# Mutating a nanobody against a bacterial SnoaL-like domain-containing protein

Target sequence: MTESDFKEWLEKYLRPQEQRSADKIKEIFAEDGVYWWGPYGEPRQGVNAIYEHHRNALSHQEDIHYSYEILATTEAYGLARFYLKIKDHNPGAPNRYEGIFMVHLNEENKCTLFEEWYNFTTVDE

Starting nanobody, numbered sequentially rather than by an antibody scheme: EVQLVESGGGLVQAGGSLRLSCVASGITTLSPFLAWYRQPPGNERDWVATIFYDRTRYADSVKGRFTVSRDNAKNTLYLQMNSLEPEDTATYYCWDYDDNIWGQGTLVTVSS

Co-folded model of the target and the binder:
Amino acid sequence: MTESDFKEWLEKYLRPQEQRSADKIKEIFAEDGVYWWGPYGEPRQGVNAIYEHHRNALSHQEDIHYSYEILATTEAYGLARFYLKIKDHNPGAPNRYEGIFMVHLNEENKCTLFEEWYNFTTVDE
Amino acid sequence: EVQLVESGGGLVQAGGSLRLSCVASGITTLSPFLAWYRQPPGNERDWVATIFYDRTRYADSVKGRFTVSRDNAKNTLYLQMNSLEPEDTATYYCWDYDDNIWGQGTLVTVSS
């Protein structure tokens, strides 16, 4: 993939979430896409499961802000460092995240495999 | 349907111990991101402890006295509560972060 294609995909992925919307998920993930959001667990398989995962997480978050830095692109995948700030509806829940996205796109620029690794913390603000 | 059910609450004297359980049903794999919250009578819900896979975090008020753990084979989250104080009196809830699902709660009453 090109860096431009990867950047465009990331914008379509992240900016709707800043508006608490998962609606774009069904447009940018392949129907049989796979989403890994942590090691040793089961992935979300298929675009509908990926959509529900994001919708459920967004339902307790607000004031969402993503920033990112593209680290690399290859023919198969792109890597980005991300930072996320939120306000969680539940006290004490994490409100700062940082980590890595690894994203595989097909020829239609739809994600076929998404993997993320992250740390989190809670800060008073 | 995914459901969380807490149990193990009850009446205990100050200085005593209780172990709470939260059993997840309607899933094949326990979520990696789980937490315990508590709601004291007449107050807002407060955070108690979080577990992310095997990494744990605790509210300052319970650190050193409470231990959160998980048994993935039983789809169960635990809260071991030691050296209980009257201020620990509350309804205790488990929360699944990613699915945004809460249990019904289990009441813990700590008497003087």

All structures and outcomes here are a model's predictions about the interface, not laboratory measurements.

## Step 1: T28D

The T28D change is predicted to be neutral for binding. In CDR1, Thr28 hydrogen-bonds to the target's Glu42, whereas Asp28 puts a negative charge beside that acid. The apparent tolerance suggests this contact matters little. Thr28 stays.

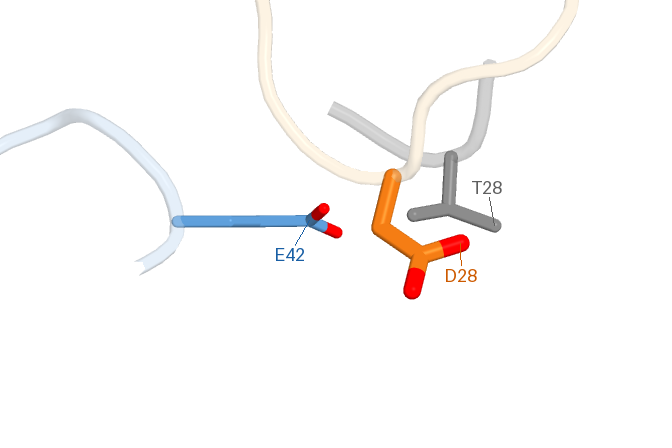
T28D beside Glu42, with the old side chain in gray, the new one in orange and target residues in blue. Here and below, any dashes link polar atoms that lie close in one sampled model; the description keeps to bonds found in a majority of the models.

## Step 2: T29A and F33M

Given T29A and F33M in CDR1, the binder is expected to bind better. Ala29 gives up threonine's hydrogen bond and packing with the target's Glu42. Met33 keeps phenylalanine's contacts with target Pro94 and Phe120, and binder Tyr97 now reaches Pro94 too. Flexible methionine may fit this nonpolar patch more easily, but neither mutation can be credited alone. Both carry forward.

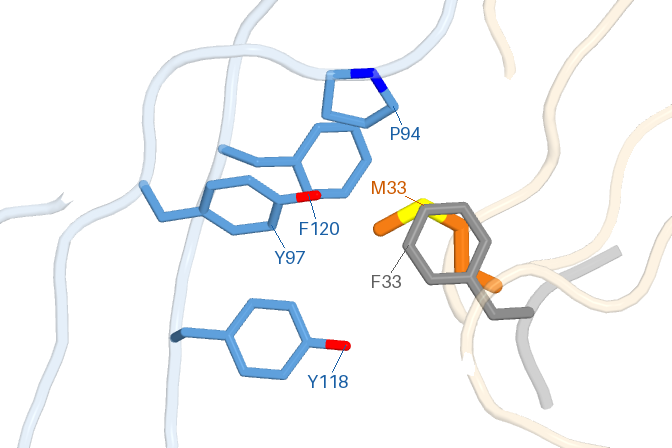
F33M with target Pro94, Tyr97, Tyr118 and Phe120.

## Step 3: F52Y

With F52Y, the modelled complex seems just as tightly bound as the best design so far. Either ring at this CDR2 position rests against the target's Tyr118 and Phe120, and the added hydroxyl finds no partner. Phe52 stays.

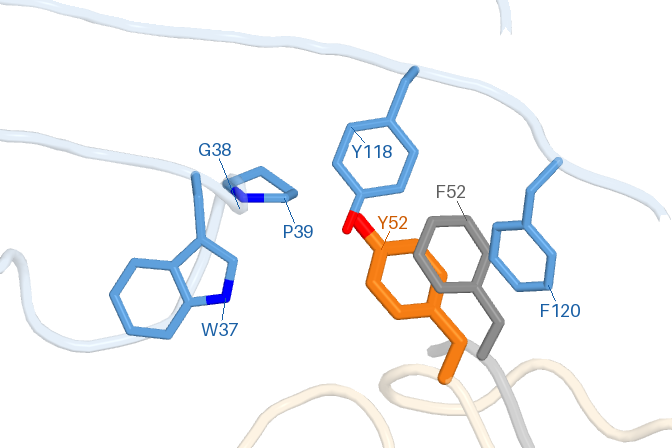
F52Y with target Trp37, Gly38, Pro39, Tyr118 and Phe120.

## Step 4: D99S

With D99S, the design ranks below the best so far in predicted binding. Asp99 in CDR3 forms a salt bridge with the target's Arg44, while the short, uncharged serine only grazes target Asn56. Losing the charge pair probably explains the drop, and Asp99 is retained.

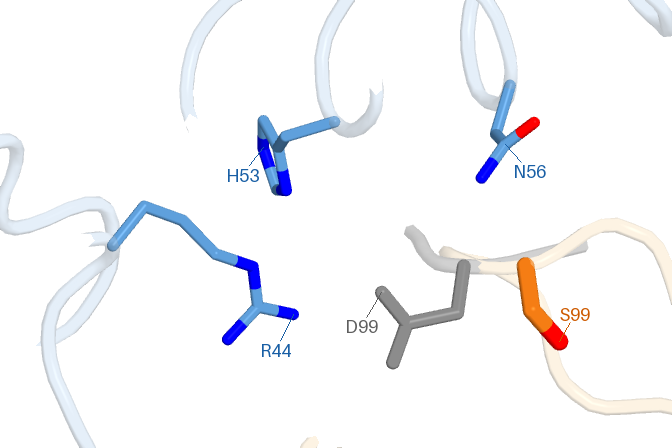
D99S with target Arg44, His53 and Asn56.

## Step 5: F52G

F52G lowers the predicted affinity. Without its ring, position 52 leaves the target's Tyr118 and hardly reaches Phe120. The binder's Met33, Thr50 and Arg55 pick up contacts, but these apparently cannot replace the aromatic packing that both phenylalanine and tyrosine supply. Phe52 remains.

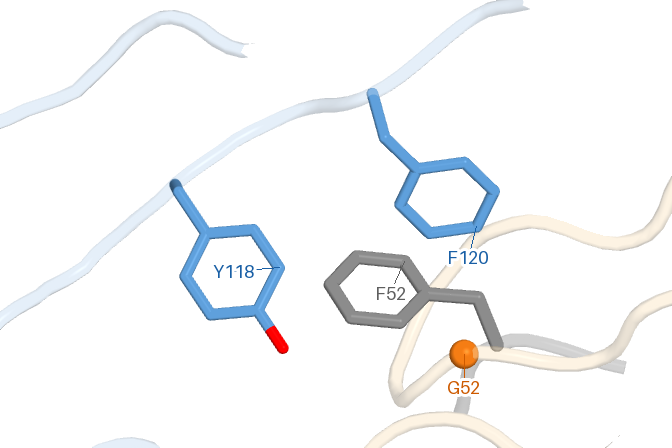
F52G with target Tyr118 and Phe120.

## Step 6: Y97F

The computed outcome of Y97F is a loss in target engagement. Phe97 in CDR3 keeps the backbone hydrogen bond to the target's His60 and still lies against His60 and Pro94. Lacking the hydroxyl, it loses the hydrogen bonds to Gln61 and the target's own Tyr97, which suggests the site wants a polar group. The mutation is dropped.

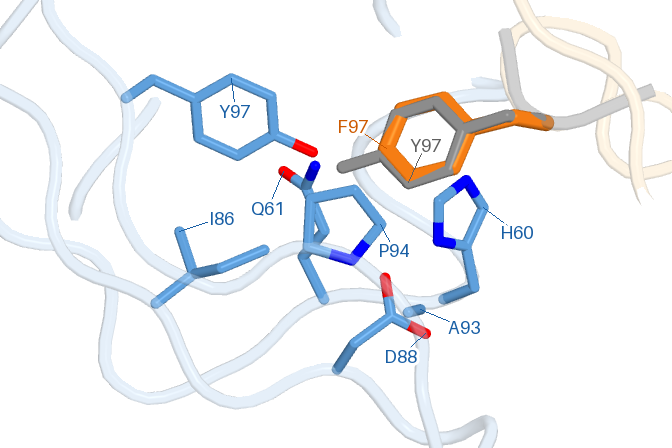
Y97F among target His60, Gln61, Pro94 and Tyr97.

## Step 7: R55K

The R55K change is predicted to leave binding about the same. Arg55 in CDR2 hydrogen-bonds to the target's Asn119; lysine finds no lasting partner, and the bond from binder Arg57 to target Thr122 also goes. Both bonds appear dispensable. Arg55 stays.

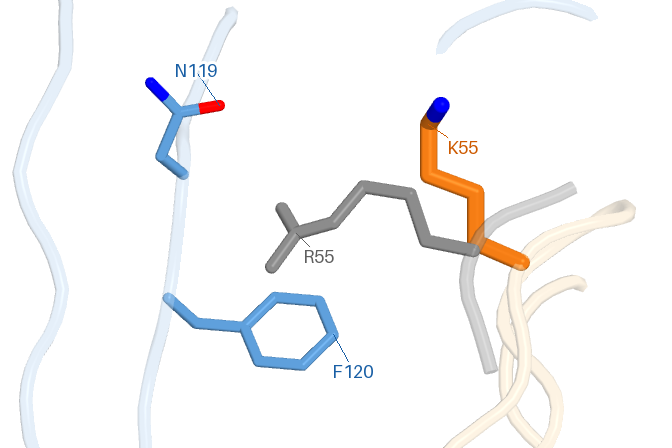
R55K with target Asn119 and Phe120.

## Step 8: W95Y

If the binder is given W95Y, it is expected to bind far worse. Trp95 in CDR3 spreads its indole across the target's His60, Asn90 and Ala93. Tyrosine trades that packing for a hydrogen bond to Asn90, and its smaller ring probably leaves the space underfilled. Trp95 is kept.

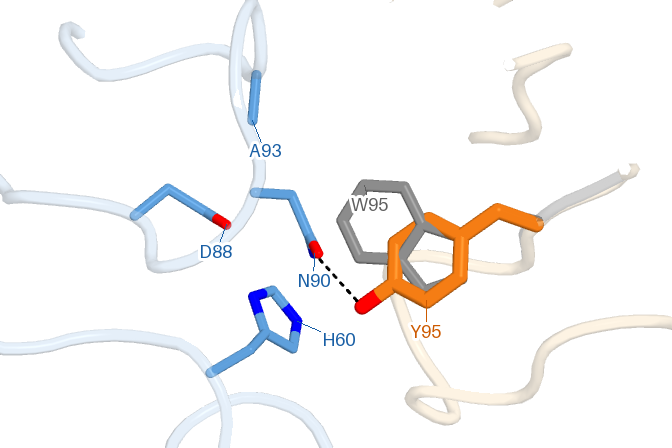
W95Y with target His60, Asp88, Asn90 and Ala93.

## Step 9: P32G

With P32G, the predicted complex seems no tighter or looser. Pro32 in CDR1 leans on the target's Trp37, which glycine only brushes. In this design, that contact seems to contribute little. Pro32 stays.

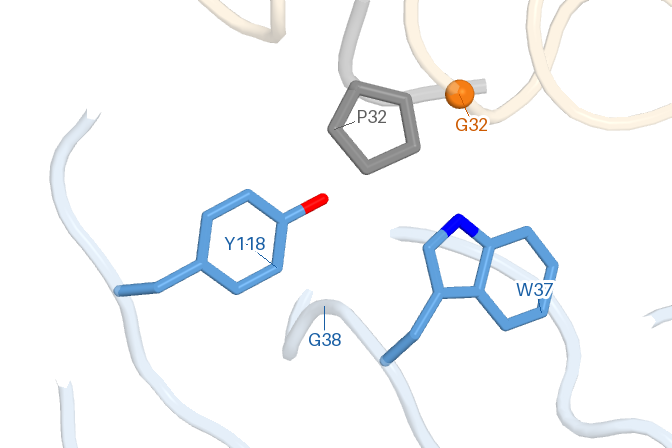
P32G with target Trp37, Gly38 and Tyr118.

## Step 10: Y97H

With Y97H, the design ranks above the best so far in predicted binding. His97 keeps the backbone bond and packing with target His60 and the hydrogen bond to target Tyr97, but lets go of Gln61 and Pro94. Elsewhere, binder Tyr53 bonds to the backbone of target Trp37, binder Arg57 settles against Phe120, and binder Asp98 leaves His53.

A compact ring that can still hydrogen-bond, unlike phenylalanine, may suit this site, though the shifts elsewhere could also contribute. His97 carries forward.

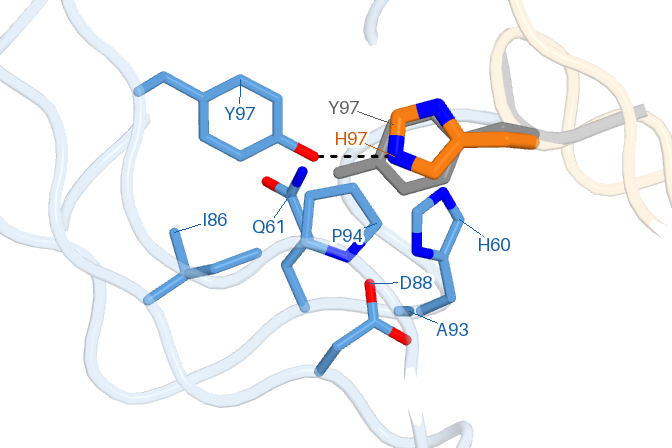
Y97H among target His60, Gln61, Pro94 and Tyr97.

## Step 11: Y53G

Y53G raises the predicted affinity. Tyr53 in CDR2 bonds to the backbone of target Trp37 and covers Gly38, Pro39 and Tyr40, whereas glycine only skims the last two. Binder Pro32 now meets target Gly38, Pro39 and Gly41, while binder Ala29 and Ser31 lose their contacts with Gly41 and Trp37. Removing the bulky ring may let this target loop nestle against Pro32. Gly53 carries forward.

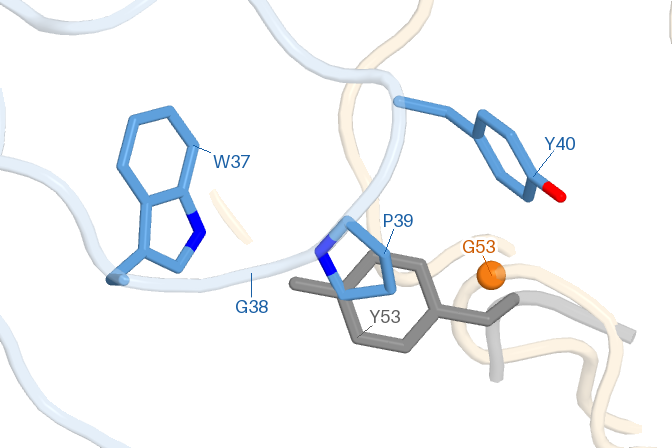
Y53G with target Trp37, Gly38, Pro39 and Tyr40.

## Step 12: R57N and H97R

The predicted outcome of R57N with H97R is weaker engagement. Asn57, following CDR2's Arg55, is too short to keep much of arginine's contact with target Phe120. Arg97 preserves histidine's interactions and adds packing with target Tyr97, while binder Asp98 regains target His53. The contacts point toward position 57, but the two effects cannot be separated. Neither mutation is kept.

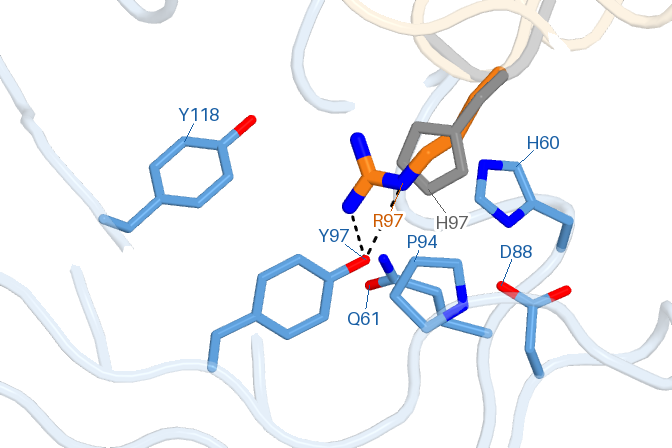
H97R among target His60, Gln61, Asp88 and Tyr97.

## Step 13: L30W

The L30W change is predicted to hurt binding. Leu30 in CDR1 lightly touches the target's Tyr40 and Gly41, and tryptophan makes no consistent contact. Binder Pro32 loses Gly41 and binder Asp54 loses its hydrogen bond to Tyr40, so the substitution may unsettle its neighbors' fit. Leu30 stays.

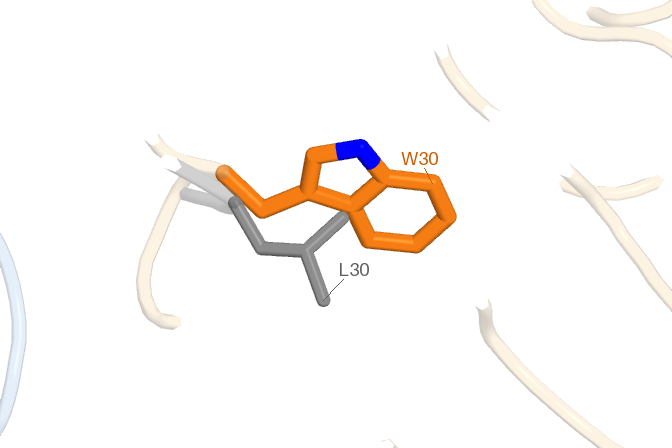
L30W, with no target residue near enough to draw.

## Step 14: R57A

Given R57A, the binder is expected to bind worse. Arginine's long side chain lies against the target's Phe120, which alanine cannot reach. Binder Pro32 also slips off target Pro39 and Gly41. Position 57 seems to need some bulk, consistent with the asparagine variant. Arg57 remains.

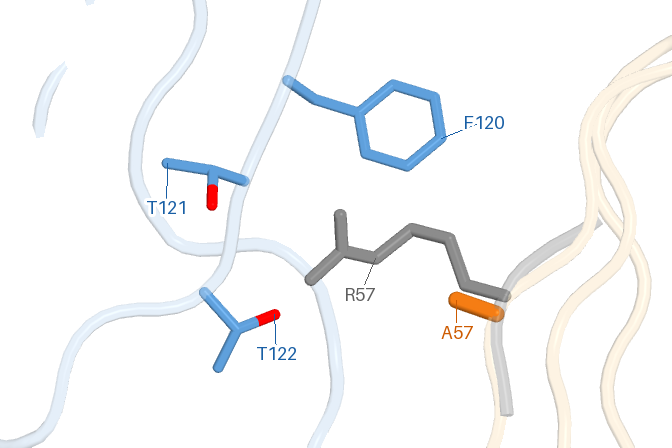
R57A with target Phe120, Thr121 and Thr122.

## Step 15: R57Y

With R57Y, the modelled complex seems as tightly bound as before. Tyrosine takes over arginine's contact with target Phe120, suggesting that reach and surface matter here more than positive charge. Arg57 stays.

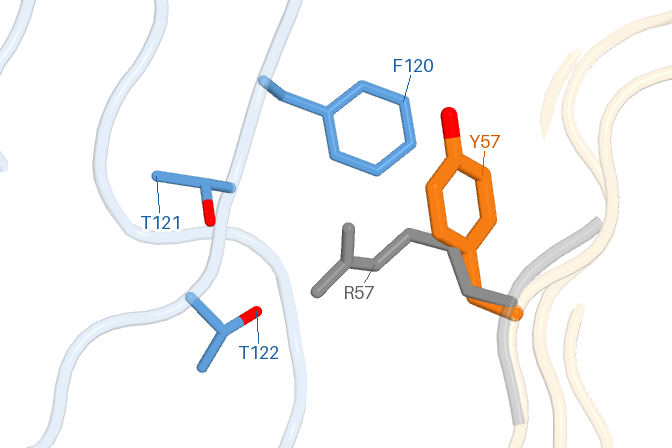
R57Y with target Phe120, Thr121 and Thr122.

## Step 16: L30E

With L30E, the design ranks below the best so far in predicted binding. Glu30 swaps leucine's light contacts for packing with target Glu42 and a salt bridge to Arg44, and binder Asp98 gains target His53 and Ala57. However, binder Ala29 loses Glu42, and Pro32 loses Pro39 and Gly41. As with tryptophan, a disturbed fit along the target loop may be the cost. Leu30 is retained.

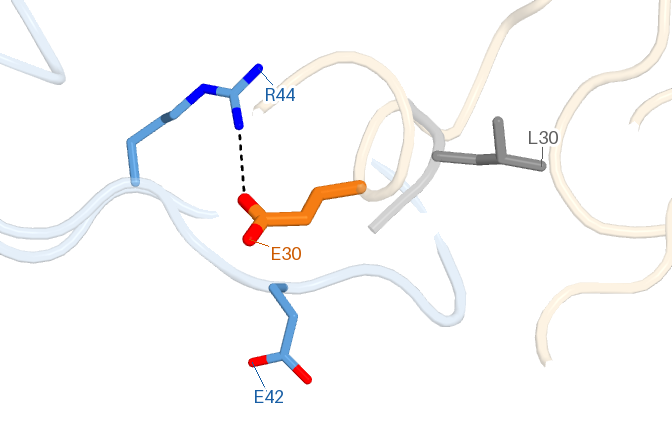
L30E with target Glu42 and Arg44.

## Step 17: M33F and G53Y

Restoring two original residues with M33F and G53Y lowers the predicted affinity. Phe33 adds target Tyr118 to methionine's contacts, Tyr53 regains the Trp37 backbone and Tyr40, and binder Asp98 meets target His53. Yet binder Pro32 loses Gly38, Pro39 and Gly41. This fits the crowding inferred in step 11, although Phe33's share is unknown. Met33 and Gly53 stay.

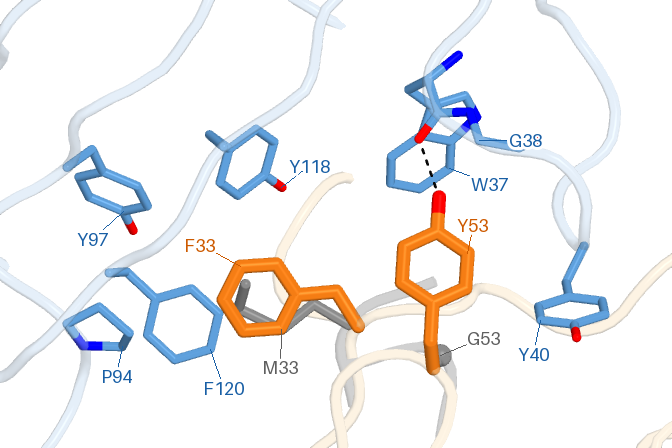
M33F and G53Y with target Trp37, Gly38, Tyr40, Pro94, Tyr118 and Phe120.

## Step 18: T28K

The computed outcome of T28K is essentially no change in engagement. Thr28 by now only grazes the target's Glu42. Lysine forms no lasting contact despite its complementary charge, and binder Ala29 loses Glu42. With either charge tolerated, position 28 looks peripheral. Thr28 stays.

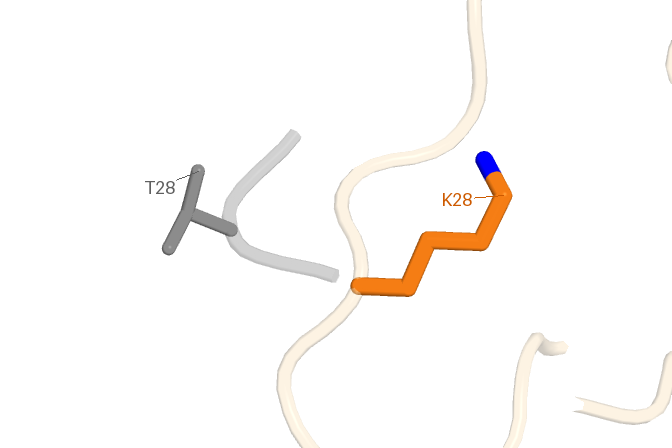
T28K, with the old binder overlaid on the new pose and no target residue near enough to draw.

## Step 19: N100H

The N100H change is predicted to hurt binding severely. Asn100 in CDR3 hydrogen-bonds to the target's Ser59 and sits against His60. With histidine, the model cannot place the binder reliably, so there are no new contacts to interpret. The larger ring may not fit beside this helix. Asn100 is kept.

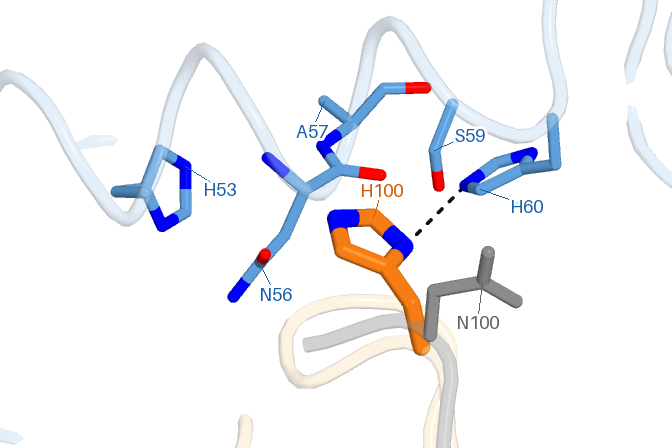
N100H with target His53, Asn56, Ala57, Ser59 and His60.

## The best design and what the target wants

The best design comes from step 11 and carries T29A, F33M, Y53G and Y97H. Its predicted binding is far better than the starting nanobody's, and its interface is modelled with confidence.

Final sequence: EVQLVESGGGLVQAGGSLRLSCVASGITALSPMLAWYRQPPGNERDWVATIFGDRTRYADSVKGRFTVSRDNAKNTLYLQMNSLEPEDTATYYCWDHDDNIWGQGTLVTVSS

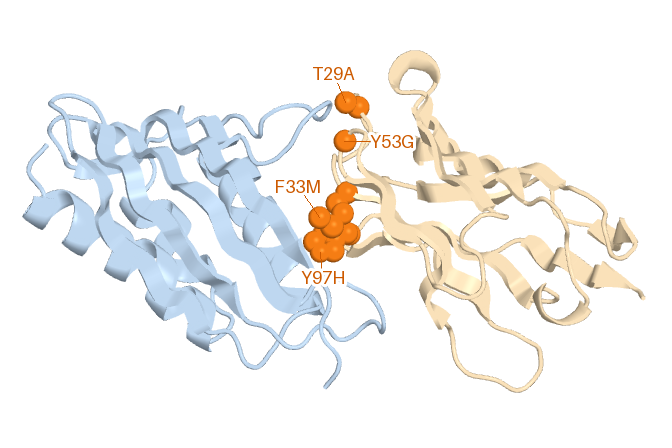
The final complex, with the target in pale blue, the binder in pale orange and side chains that differ from the start as orange spheres.

The predictions favor a CDR3 fitted closely around the target's His60: a broad indole at binder position 95, a compact hydrogen-bonding ring at 97 and asparagine at 100, with an acid at 99 for target Arg44. Framework residues Tyr37, Trp47 and Trp102 also meet the target's loop from Asn90 to Gly92, but are untested.

Around target Tyr118 and Phe120, the predictions favor an aromatic at binder position 52 and a large side chain, arginine or tyrosine, at 57. Met33 also lies against Phe120, though its predicted benefit is not separated from Ala29's. The target loop from Gly38 to Gly41 appears to want room, with glycine at binder position 53 and leucine kept at 30. Positions 28 and 55 tolerate the substitutions tried.

The changes to avoid are tyrosine at 95, histidine at 100, a purely nonpolar ring at 97, losing the charge at 99, shrinking 52 or 57, restoring bulk at 53, and tryptophan or glutamate at 30. A new hydrogen bond or salt bridge does not ensure better predicted binding when it comes at the expense of existing packing.